# Worked problems in binding a Xanthomonas dehydratase with a nanobody

One histidine stands out at this site. It lies on a helix, and most of its neighbours are small or greasy: alanines and a leucine on the helices, then an exposed strand running through serine, isoleucine and leucine. The target is a dehydratase from Xanthomonas, and the sequence shown may be only one domain of it.

Target sequence: MVVLDHVLQAVEALHGPRAAARLPQVKFVQPLLPGQTASILLEGEGPRWRFRVQRDDALLVSGELVAEAAA

Starting nanobody: QVKLEESGGGSVQTGGSLRLTCAASGRTSGLFIMGWFRQAPGKEREFVSGINVGNGRTGYADSVKGRFTISRDNAKNTVDLQMNSLKPEDTAIYYCAADRRIAINGFNFKYDYWGQGTQVTVSS

Modelled complex:
Amino acid sequence: MVVLDHVLQAVEALHGPRAAARLPQVKFVQPLLPGQTASILLEGEGPRWRFRVQRDDALLVSGELVAEAAA
Amino acid sequence: QVKLEESGGGSVQTGGSLRLTCAASGRTSGLFIMGWFRQAPGKEREFVSGINVGNGRTGYADSVKGRFTISRDNAKNTVDLQMNSLKPEDTAIYYCAADRRIAINGFNFKYDYWGQGTQVTVSS
């Protein structure tokens, strides 16, 4: 899922490379259409993060991501 | 509280250059994007450029690509917009903006923090 790839990339940008990513909870509210801009609010220090993906004031996706640092 | 202050605005002739600076102060940890928007008289505010402060990825509106360059100075906690080959159409109030969110597919979305704006005037 393209939007979830962006969330993992955001985690890696802030906290370093990750391995074995899991999504214990994901809620898809609205799709992100190709080319649309959106933003990610990321909470946590790892290995567990909460995230919200929004376009302006609309929530698109929310959930939790768990990922270990890559060796 | 995040405070954004723009500087470097002014008047130049067509073909000239200006460098805008945005200084962020207050609780600036956790700001992940900064950008520039502009508003000409009688028009809607439009996106100009943005930068991811963590990884340095940048984005530009089509109308400024190749002429404007956004950059960040991590030591000074500032973001600059170098504006070259200026045209009368670039005349506007330029606003610095910042957000704690991370951008997807571009930087043109509704930011949470805004500066007061600085005037750029490009004469023929």

The histidine is H6. Its helical neighbours are A10, A13 and L14, the strand is A38 to L42, and the loop before it holds G35, Q36 and T37. The binder is a nanobody, numbered sequentially along the chain shown, and it approaches mostly with its third loop, CDR3. Structures and outcomes alike are computed, not measured: a model predicts each interface and estimates from it how well the pair should bind. Whether any of these designs binds in reality is unknown. Each variant below is compared with the baseline, the best design so far.

1. G106 sits in the binder's CDR3. What happens if this smallest of residues becomes a large aromatic one, G106F? Result: the variant is a poorer predicted binder, and the baseline stands. Glycine 106 makes only a slight contact with target T37. With phenylalanine there, the model no longer settles on a reliable placement of the binder. A likely reason is bulk, since a large ring must fit where there was no side chain at all.

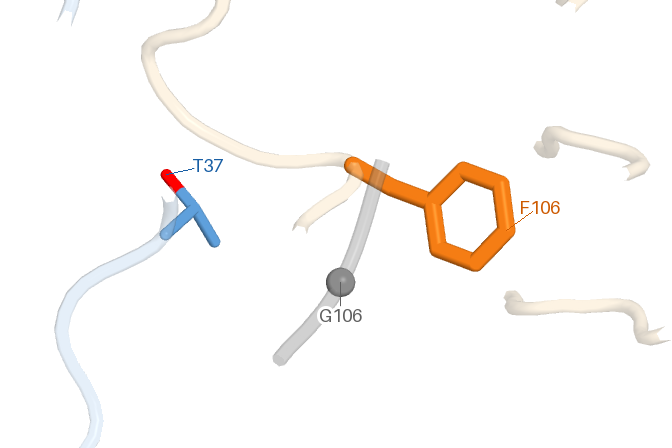
Close-up of G106F, with the variant laid onto the earlier design's pose: old side chain gray, new one orange, target residue T37 blue. Each close-up shows one of several predicted models, with close polar atoms joined by dashes; some don't hold up in repeat predictions, and the text doesn't count them.

2. Does a negative charge in CDR2 change anything? The mutation is N55D. Result: the variant scores level with the baseline, which is kept. Neither asparagine nor aspartate holds a lasting contact with the target at position 55. The swap keeps the size and adds a charge, and with no partner in reach that charge probably has little to act on.

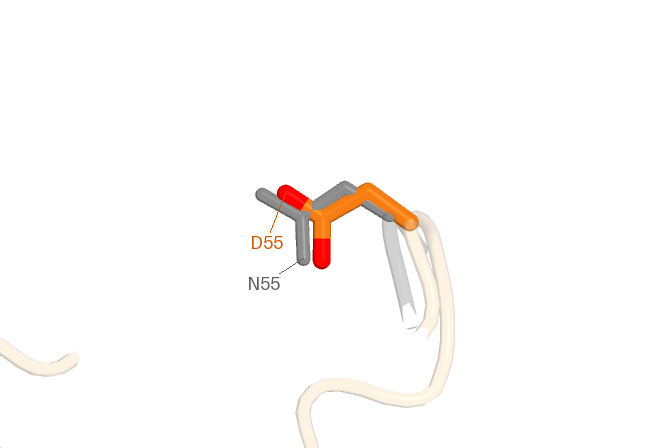
Close-up of N55D, with the old binder laid onto the new pose; no target residue is close enough to be drawn.

3. Two conservative-looking changes come together: R57K in CDR2 and N105D in CDR3. Is the pair an improvement? Result: no, R57K/N105D scores below the baseline, which is unchanged. R57 has no lasting target contact to lose, whereas the side chain of N105 hydrogen-bonds to the backbone of target Q36. The variant has no dependable predicted pose. Aspartate matches asparagine in size but is charged, which may suit that bond poorly, though the pair doesn't show which mutation does the harm.

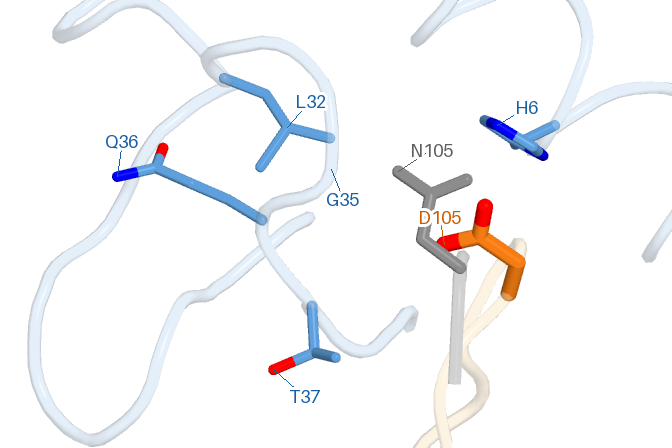
Close-up of N105D, with the variant laid onto the earlier design's pose and target residues H6, L32, G35, Q36 and T37.

4. Can CDR3 take three hydrophobic replacements at once, R101F/I104V/F109I? Result: the variant is less likely to bind, by the model, so the baseline remains. In the baseline, R101 lies along target S39, I40 and L41. I104 rests against H6, A38 and I40 and pairs backbone to backbone with A38, while F109 covers S39. None of these contacts can be relied on in the variant. Losing arginine's charge is one plausible cause, but three mutations arrive together and the blame can't be divided.

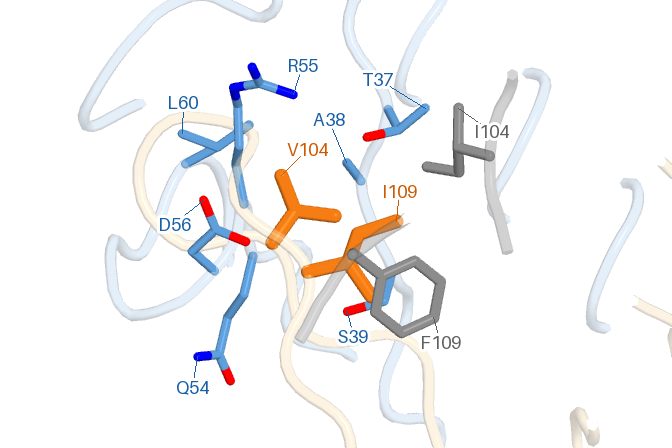
Close-up of I104V and F109I, with the variant laid onto the earlier design's pose and target residues T37, A38, S39, Q54, R55, D56 and L60.

5. What if two CDR3 asparagines each grow by one carbon, keeping the same amide group: N105Q/N108Q? Result: this too is a poorer predicted binder, and the baseline holds. N105 uses its side chain to bond the backbone of target Q36, and N108 uses its own backbone to bond T37. With both lengthened, the predicted pose is no longer trustworthy. The extra length may misplace the amide at 105, but the two mutations aren't separated.

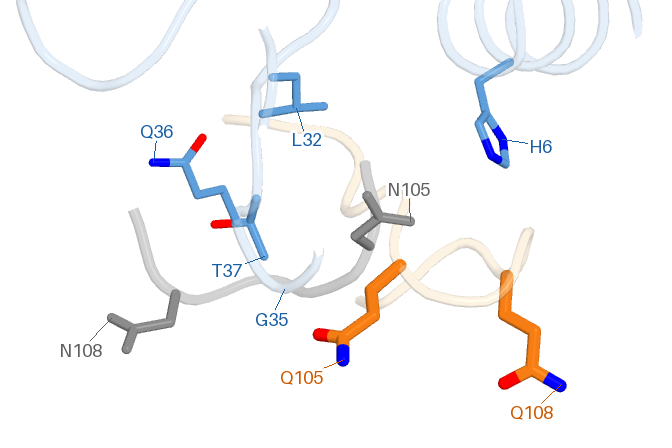
Close-up of N105Q and N108Q, with target residues H6, L32, G35, Q36 and T37.

6. F32 is in CDR1 and N52 in CDR2. How does the double mutation F32H/N52L fare? Result: it scores above the baseline and replaces it, so H32 and L52 are carried forward. Position 32 touches target L14 both before and after, and position 52 has no lasting contact in either design. Histidine is still a flat aromatic ring, which probably explains why the contact with L14 survives. The contacts don't explain the gain itself, nor which mutation brings it.

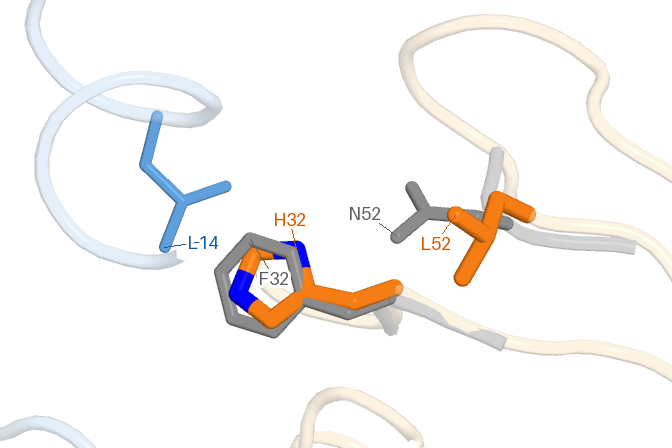
Close-up of F32H and N52L, with target residue L14.

7. Three loops change together in G30I/G54A/K110P, one mutation in each CDR. Does the new baseline gain or lose? Result: the variant is a better predicted binder, and all three mutations join the baseline. K110 gives up a salt bridge with target D57 and a backbone hydrogen bond to D56, leaving proline only a faint touch on D57. In return, A54 now meets target A13, and the unchanged R100 reaches L41. Alanine's small nonpolar side chain plausibly suits A13, but the gain belongs to the set.

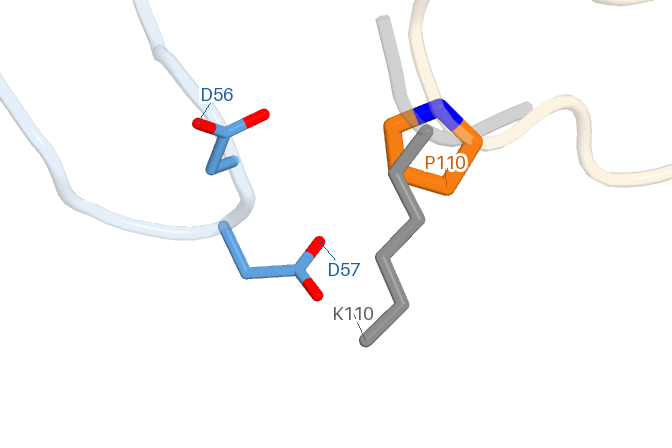
Close-up of K110P, with target residues D56 and D57.

8. How much does the ring at position 32 matter? H32A trims it to a methyl group. Result: the variant is far less likely to bind, by the model, and the baseline keeps H32. Histidine rests on target L14; with alanine, the model finds no placement it can stand behind. Alanine is probably too small to cover L14, whereas the two rings tried here, phenylalanine and histidine, both reach it.

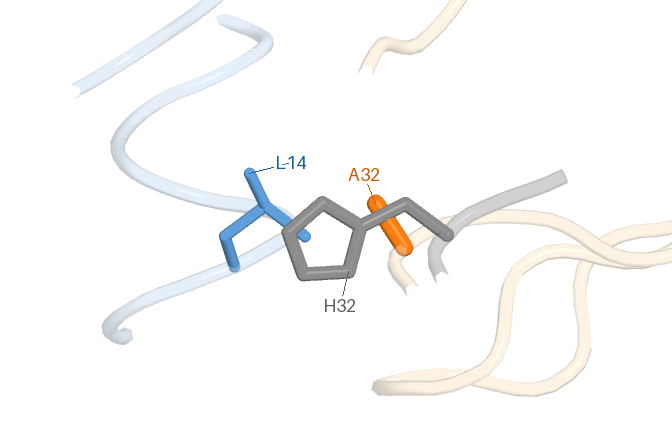
Close-up of H32A, with target residue L14.

9. F109I appeared earlier in a group of three. What does it do alone, on the current baseline? Result: it scores above the baseline, and I109 is carried forward. Both side chains lie against target S39, so the contact is kept with a smaller, non-aromatic group. An aromatic ring therefore seems unnecessary here, though the contact list doesn't show where the improvement comes from.

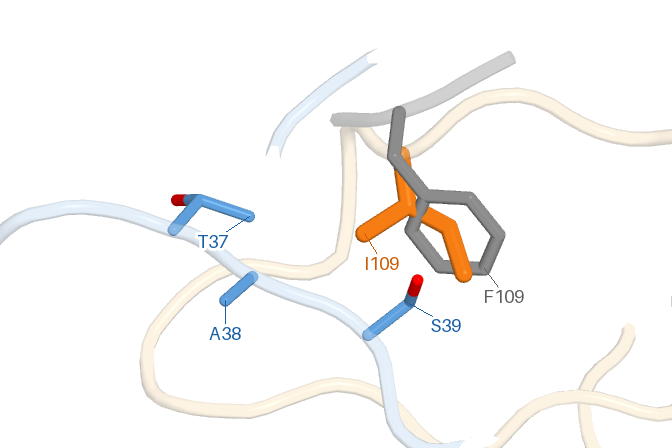
Close-up of F109I, with target residues T37, A38 and S39.

10. In CDR3, I102T makes one residue more polar while P110L makes another larger and more flexible. Is I102T/P110L worth keeping? Result: no, it is a far poorer predicted binder, and the baseline is unchanged. I102 had been set against target A10 and L14, with a backbone pairing to I40. In the variant the binder sits differently: T102 meets H6 and I40 and pairs with A38, while L110 leaves D56 for Q9 and A13. Threonine's polar group may suit the greasy A10 and L14 less well, but P110L could equally be responsible.

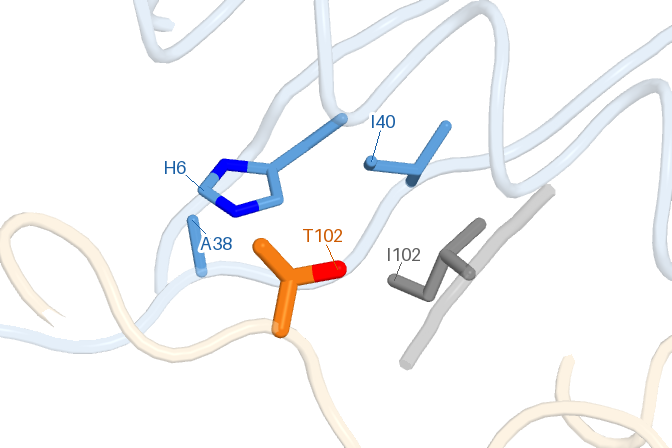
Close-up of I102T, with the old binder laid onto the new pose and target residues H6, A38 and I40.

11. R101F was also part of that earlier group. Tested alone, what does it do? Result: the variant scores far below the baseline, which keeps R101. Arginine runs along target S39, I40 and L41, and with phenylalanine the predicted pose can't be trusted. Phenylalanine is bulky and greasy but has no charge, so bulk alone probably can't stand in for arginine.

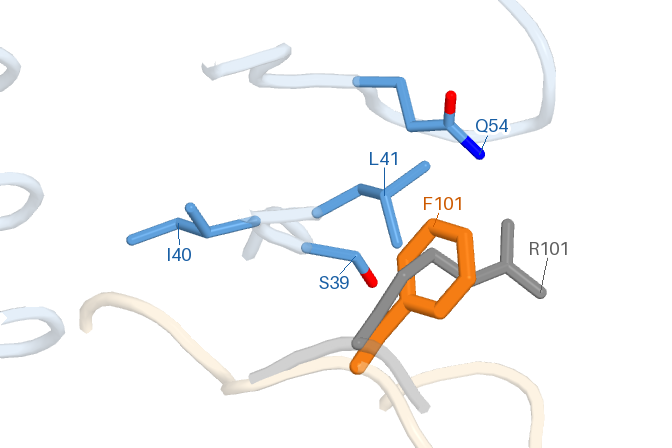
Close-up of R101F, with target residues S39, I40, L41 and Q54.

12. V53I adds a single carbon in CDR2. Can so small a change register? Result: yes, the variant is more likely to bind, by the model, and I53 enters the baseline. Neither valine nor isoleucine has a lasting contact with the target. Any effect is presumably indirect, perhaps through the binder's own packing, and the contacts leave it unexplained.

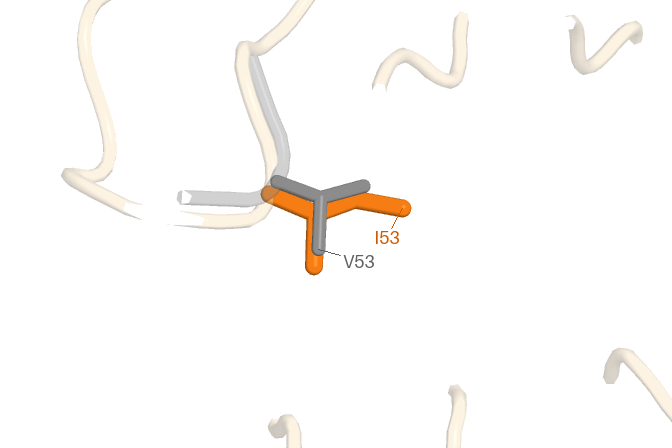
Close-up of V53I; no target residue is close enough to be drawn.

13. What does the methyl group at position 54 contribute? A54G removes it and nothing else. Result: a far poorer predicted binder, so A54 stays in the baseline. Alanine touches target L14 in this baseline, and glycine holds no lasting contact. The likely loss is a small nonpolar surface, along with the restraint a side chain puts on the loop.

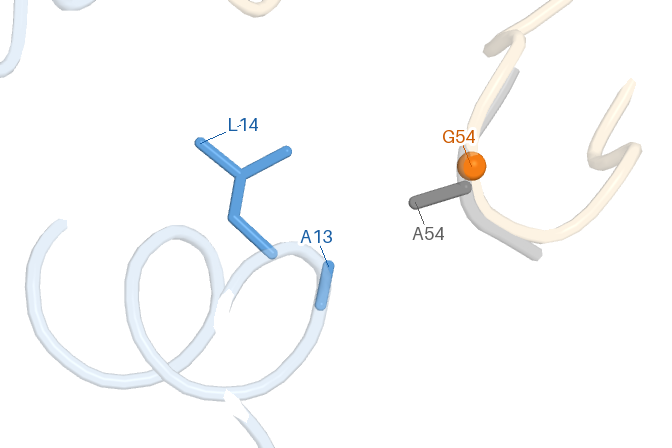
Close-up of A54G, with target residues A13 and L14.

14. L52F/A54S/R101K enlarges one CDR2 residue, makes another polar, and swaps one positive charge for another in CDR3. Where does it land? Result: the variant scores far below the baseline, which stays as it was. F52 gains target L14 and L42, but S54 loses L14, and K101 exchanges S39, I40 and L41 for a marginal touch on A38. The whole pose shifts. Lysine keeps the charge, so charge alone may not be enough at 101, though three mutations share this result.

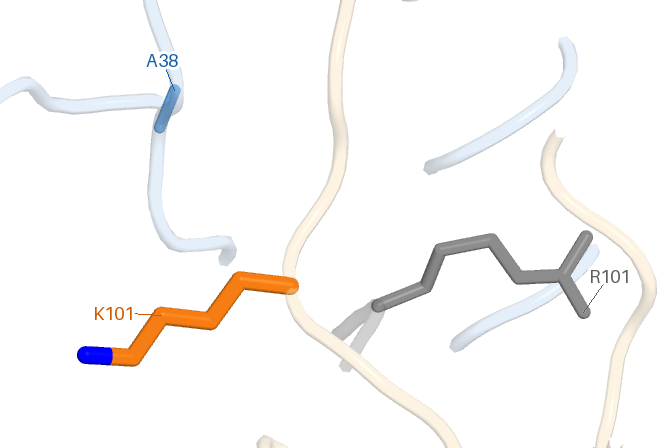
Close-up of R101K, with the old binder laid onto the new pose and target residue A38.

15. Does position 110 need its proline? P110N tests it alone. Result: the variant is neither better nor worse as a predicted binder, and the baseline keeps P110. Proline lies against target D56, and asparagine only grazes it. That contact apparently carries little weight, since weakening it costs nothing the model can see.

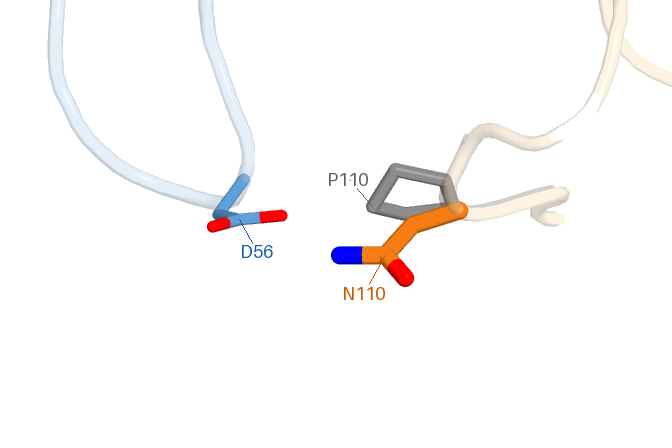
Close-up of P110N, with target residue D56.

16. I102L/N105L puts leucine at two CDR3 positions, one already hydrophobic and one polar. Does the added grease help? Result: it makes the variant far less likely to bind, by the model, and the baseline is retained. I102 had covered target A10 and L14 and paired with the backbone of I40, while N105 bonded the backbone of Q36. No reliable pose remains. Leucine can't make asparagine's side-chain hydrogen bond, a probable part of the loss, but the share due to I102L is unknown.

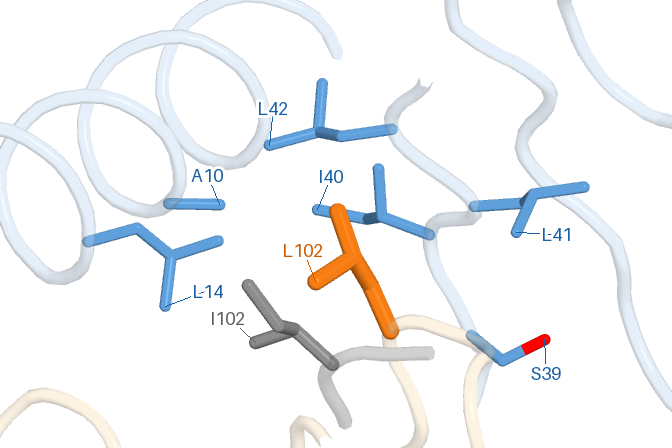
Close-up of I102L, with the variant laid onto the earlier design's pose and target residues A10, L14, S39, I40, L41 and L42.

17. I33T makes CDR1 more polar, and N108D adds a negative charge to CDR3. Is I33T/N108D an advance? Result: the variant is a better predicted binder, and T33 and D108 are carried forward. Position 33 has no lasting target contact in either design, and position 108 only brushes T37 in both. Elsewhere, A54 moves from target L14 to A13. These modest changes don't account for the gain, and the two mutations can't be told apart.

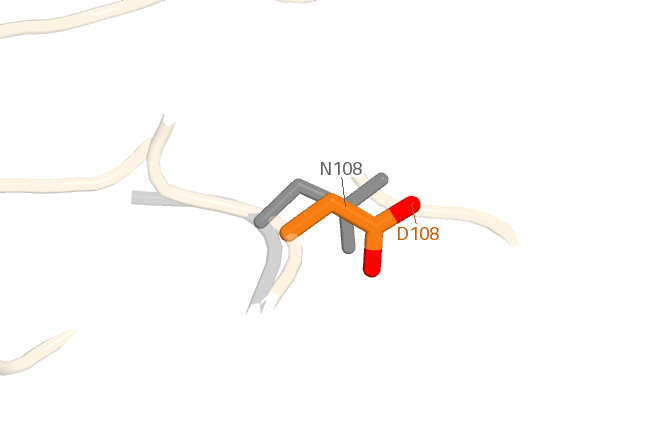
Close-up of N108D; no target residue is close enough to be drawn.

18. The last problem combines N55F in CDR2 with R101I and G106Q in CDR3. Can N55F/R101I/G106Q beat the baseline? Result: it scores far below it, and the baseline stands. R101 had spanned target S39, I40 and L41, G106 had bonded T37 through its backbone, and N55 had only skimmed A13. The variant yields no convincing pose. Isoleucine lacks arginine's charge and reach, a likely contributor, but the other two mutations may add to the damage.

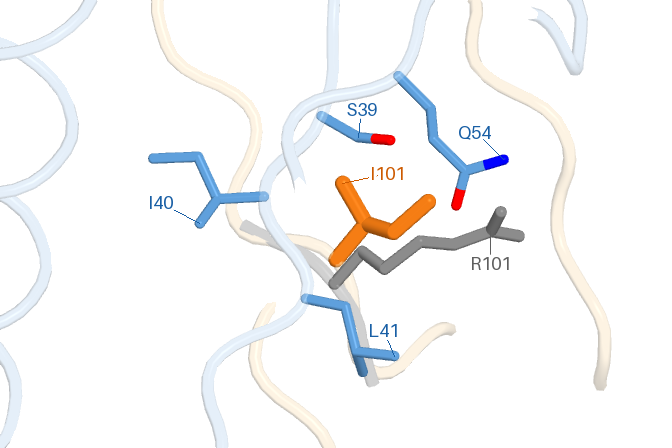
Close-up of R101I, with the variant laid onto the earlier design's pose and target residues S39, I40, L41 and Q54.

The overall best is therefore the I33T/N108D variant, which also carries G30I, F32H, N52L, V53I, G54A, F109I and K110P. It is a far better predicted binder than the starting nanobody, and its modelled interface is confident.

Final nanobody: QVKLEESGGGSVQTGGSLRLTCAASGRTSILHTMGWFRQAPGKEREFVSGILIANGRTGYADSVKGRFTISRDNAKNTVDLQMNSLKPEDTAIYYCAADRRIAINGFDIPYDYWGQGTQVTVSS

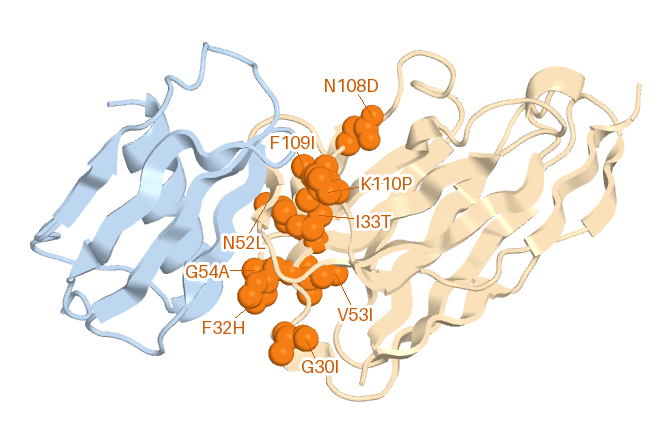
The whole final complex, target pale blue and binder pale orange, with the side chains that differ from the start as orange spheres.

What does this target want from a binder? The predictions favor a CDR3 that follows the target's strand. R101 lies along S39, I40 and L41, and it is best left as arginine: phenylalanine alone is far worse, and lysine and isoleucine fail in company. I102 and I104 supply greasy contacts to A10, L14, H6, A38 and I40, plus backbone pairing with the strand. Replacements there lose only in combinations, so keeping isoleucine is prudent rather than proven.

N105 should probably stay asparagine, since its side chain bonds the backbone of Q36 and the charged, longer and greasy substitutes all sit in losing variants. G106 is best left without a side chain: phenylalanine alone is worse, and glutamine fails alongside other mutations. At 109, isoleucine is predicted to serve better than phenylalanine against S39.

Around L14 and A13, the predictions favor an aromatic ring at 32 and a small nonpolar alanine at 54. Cutting either back, to alanine and glycine respectively, is heavily penalized. Position 110 is more forgiving: proline and asparagine score alike, and the original lysine's salt bridge with D57 proves dispensable within a winning set. Leucine there appears only in a losing pair.

Finally, not every gain shows up as a contact. V53I helps alone without lasting contact with the target, so a residue away from the interface can still matter to the prediction, for reasons these structures don't reveal.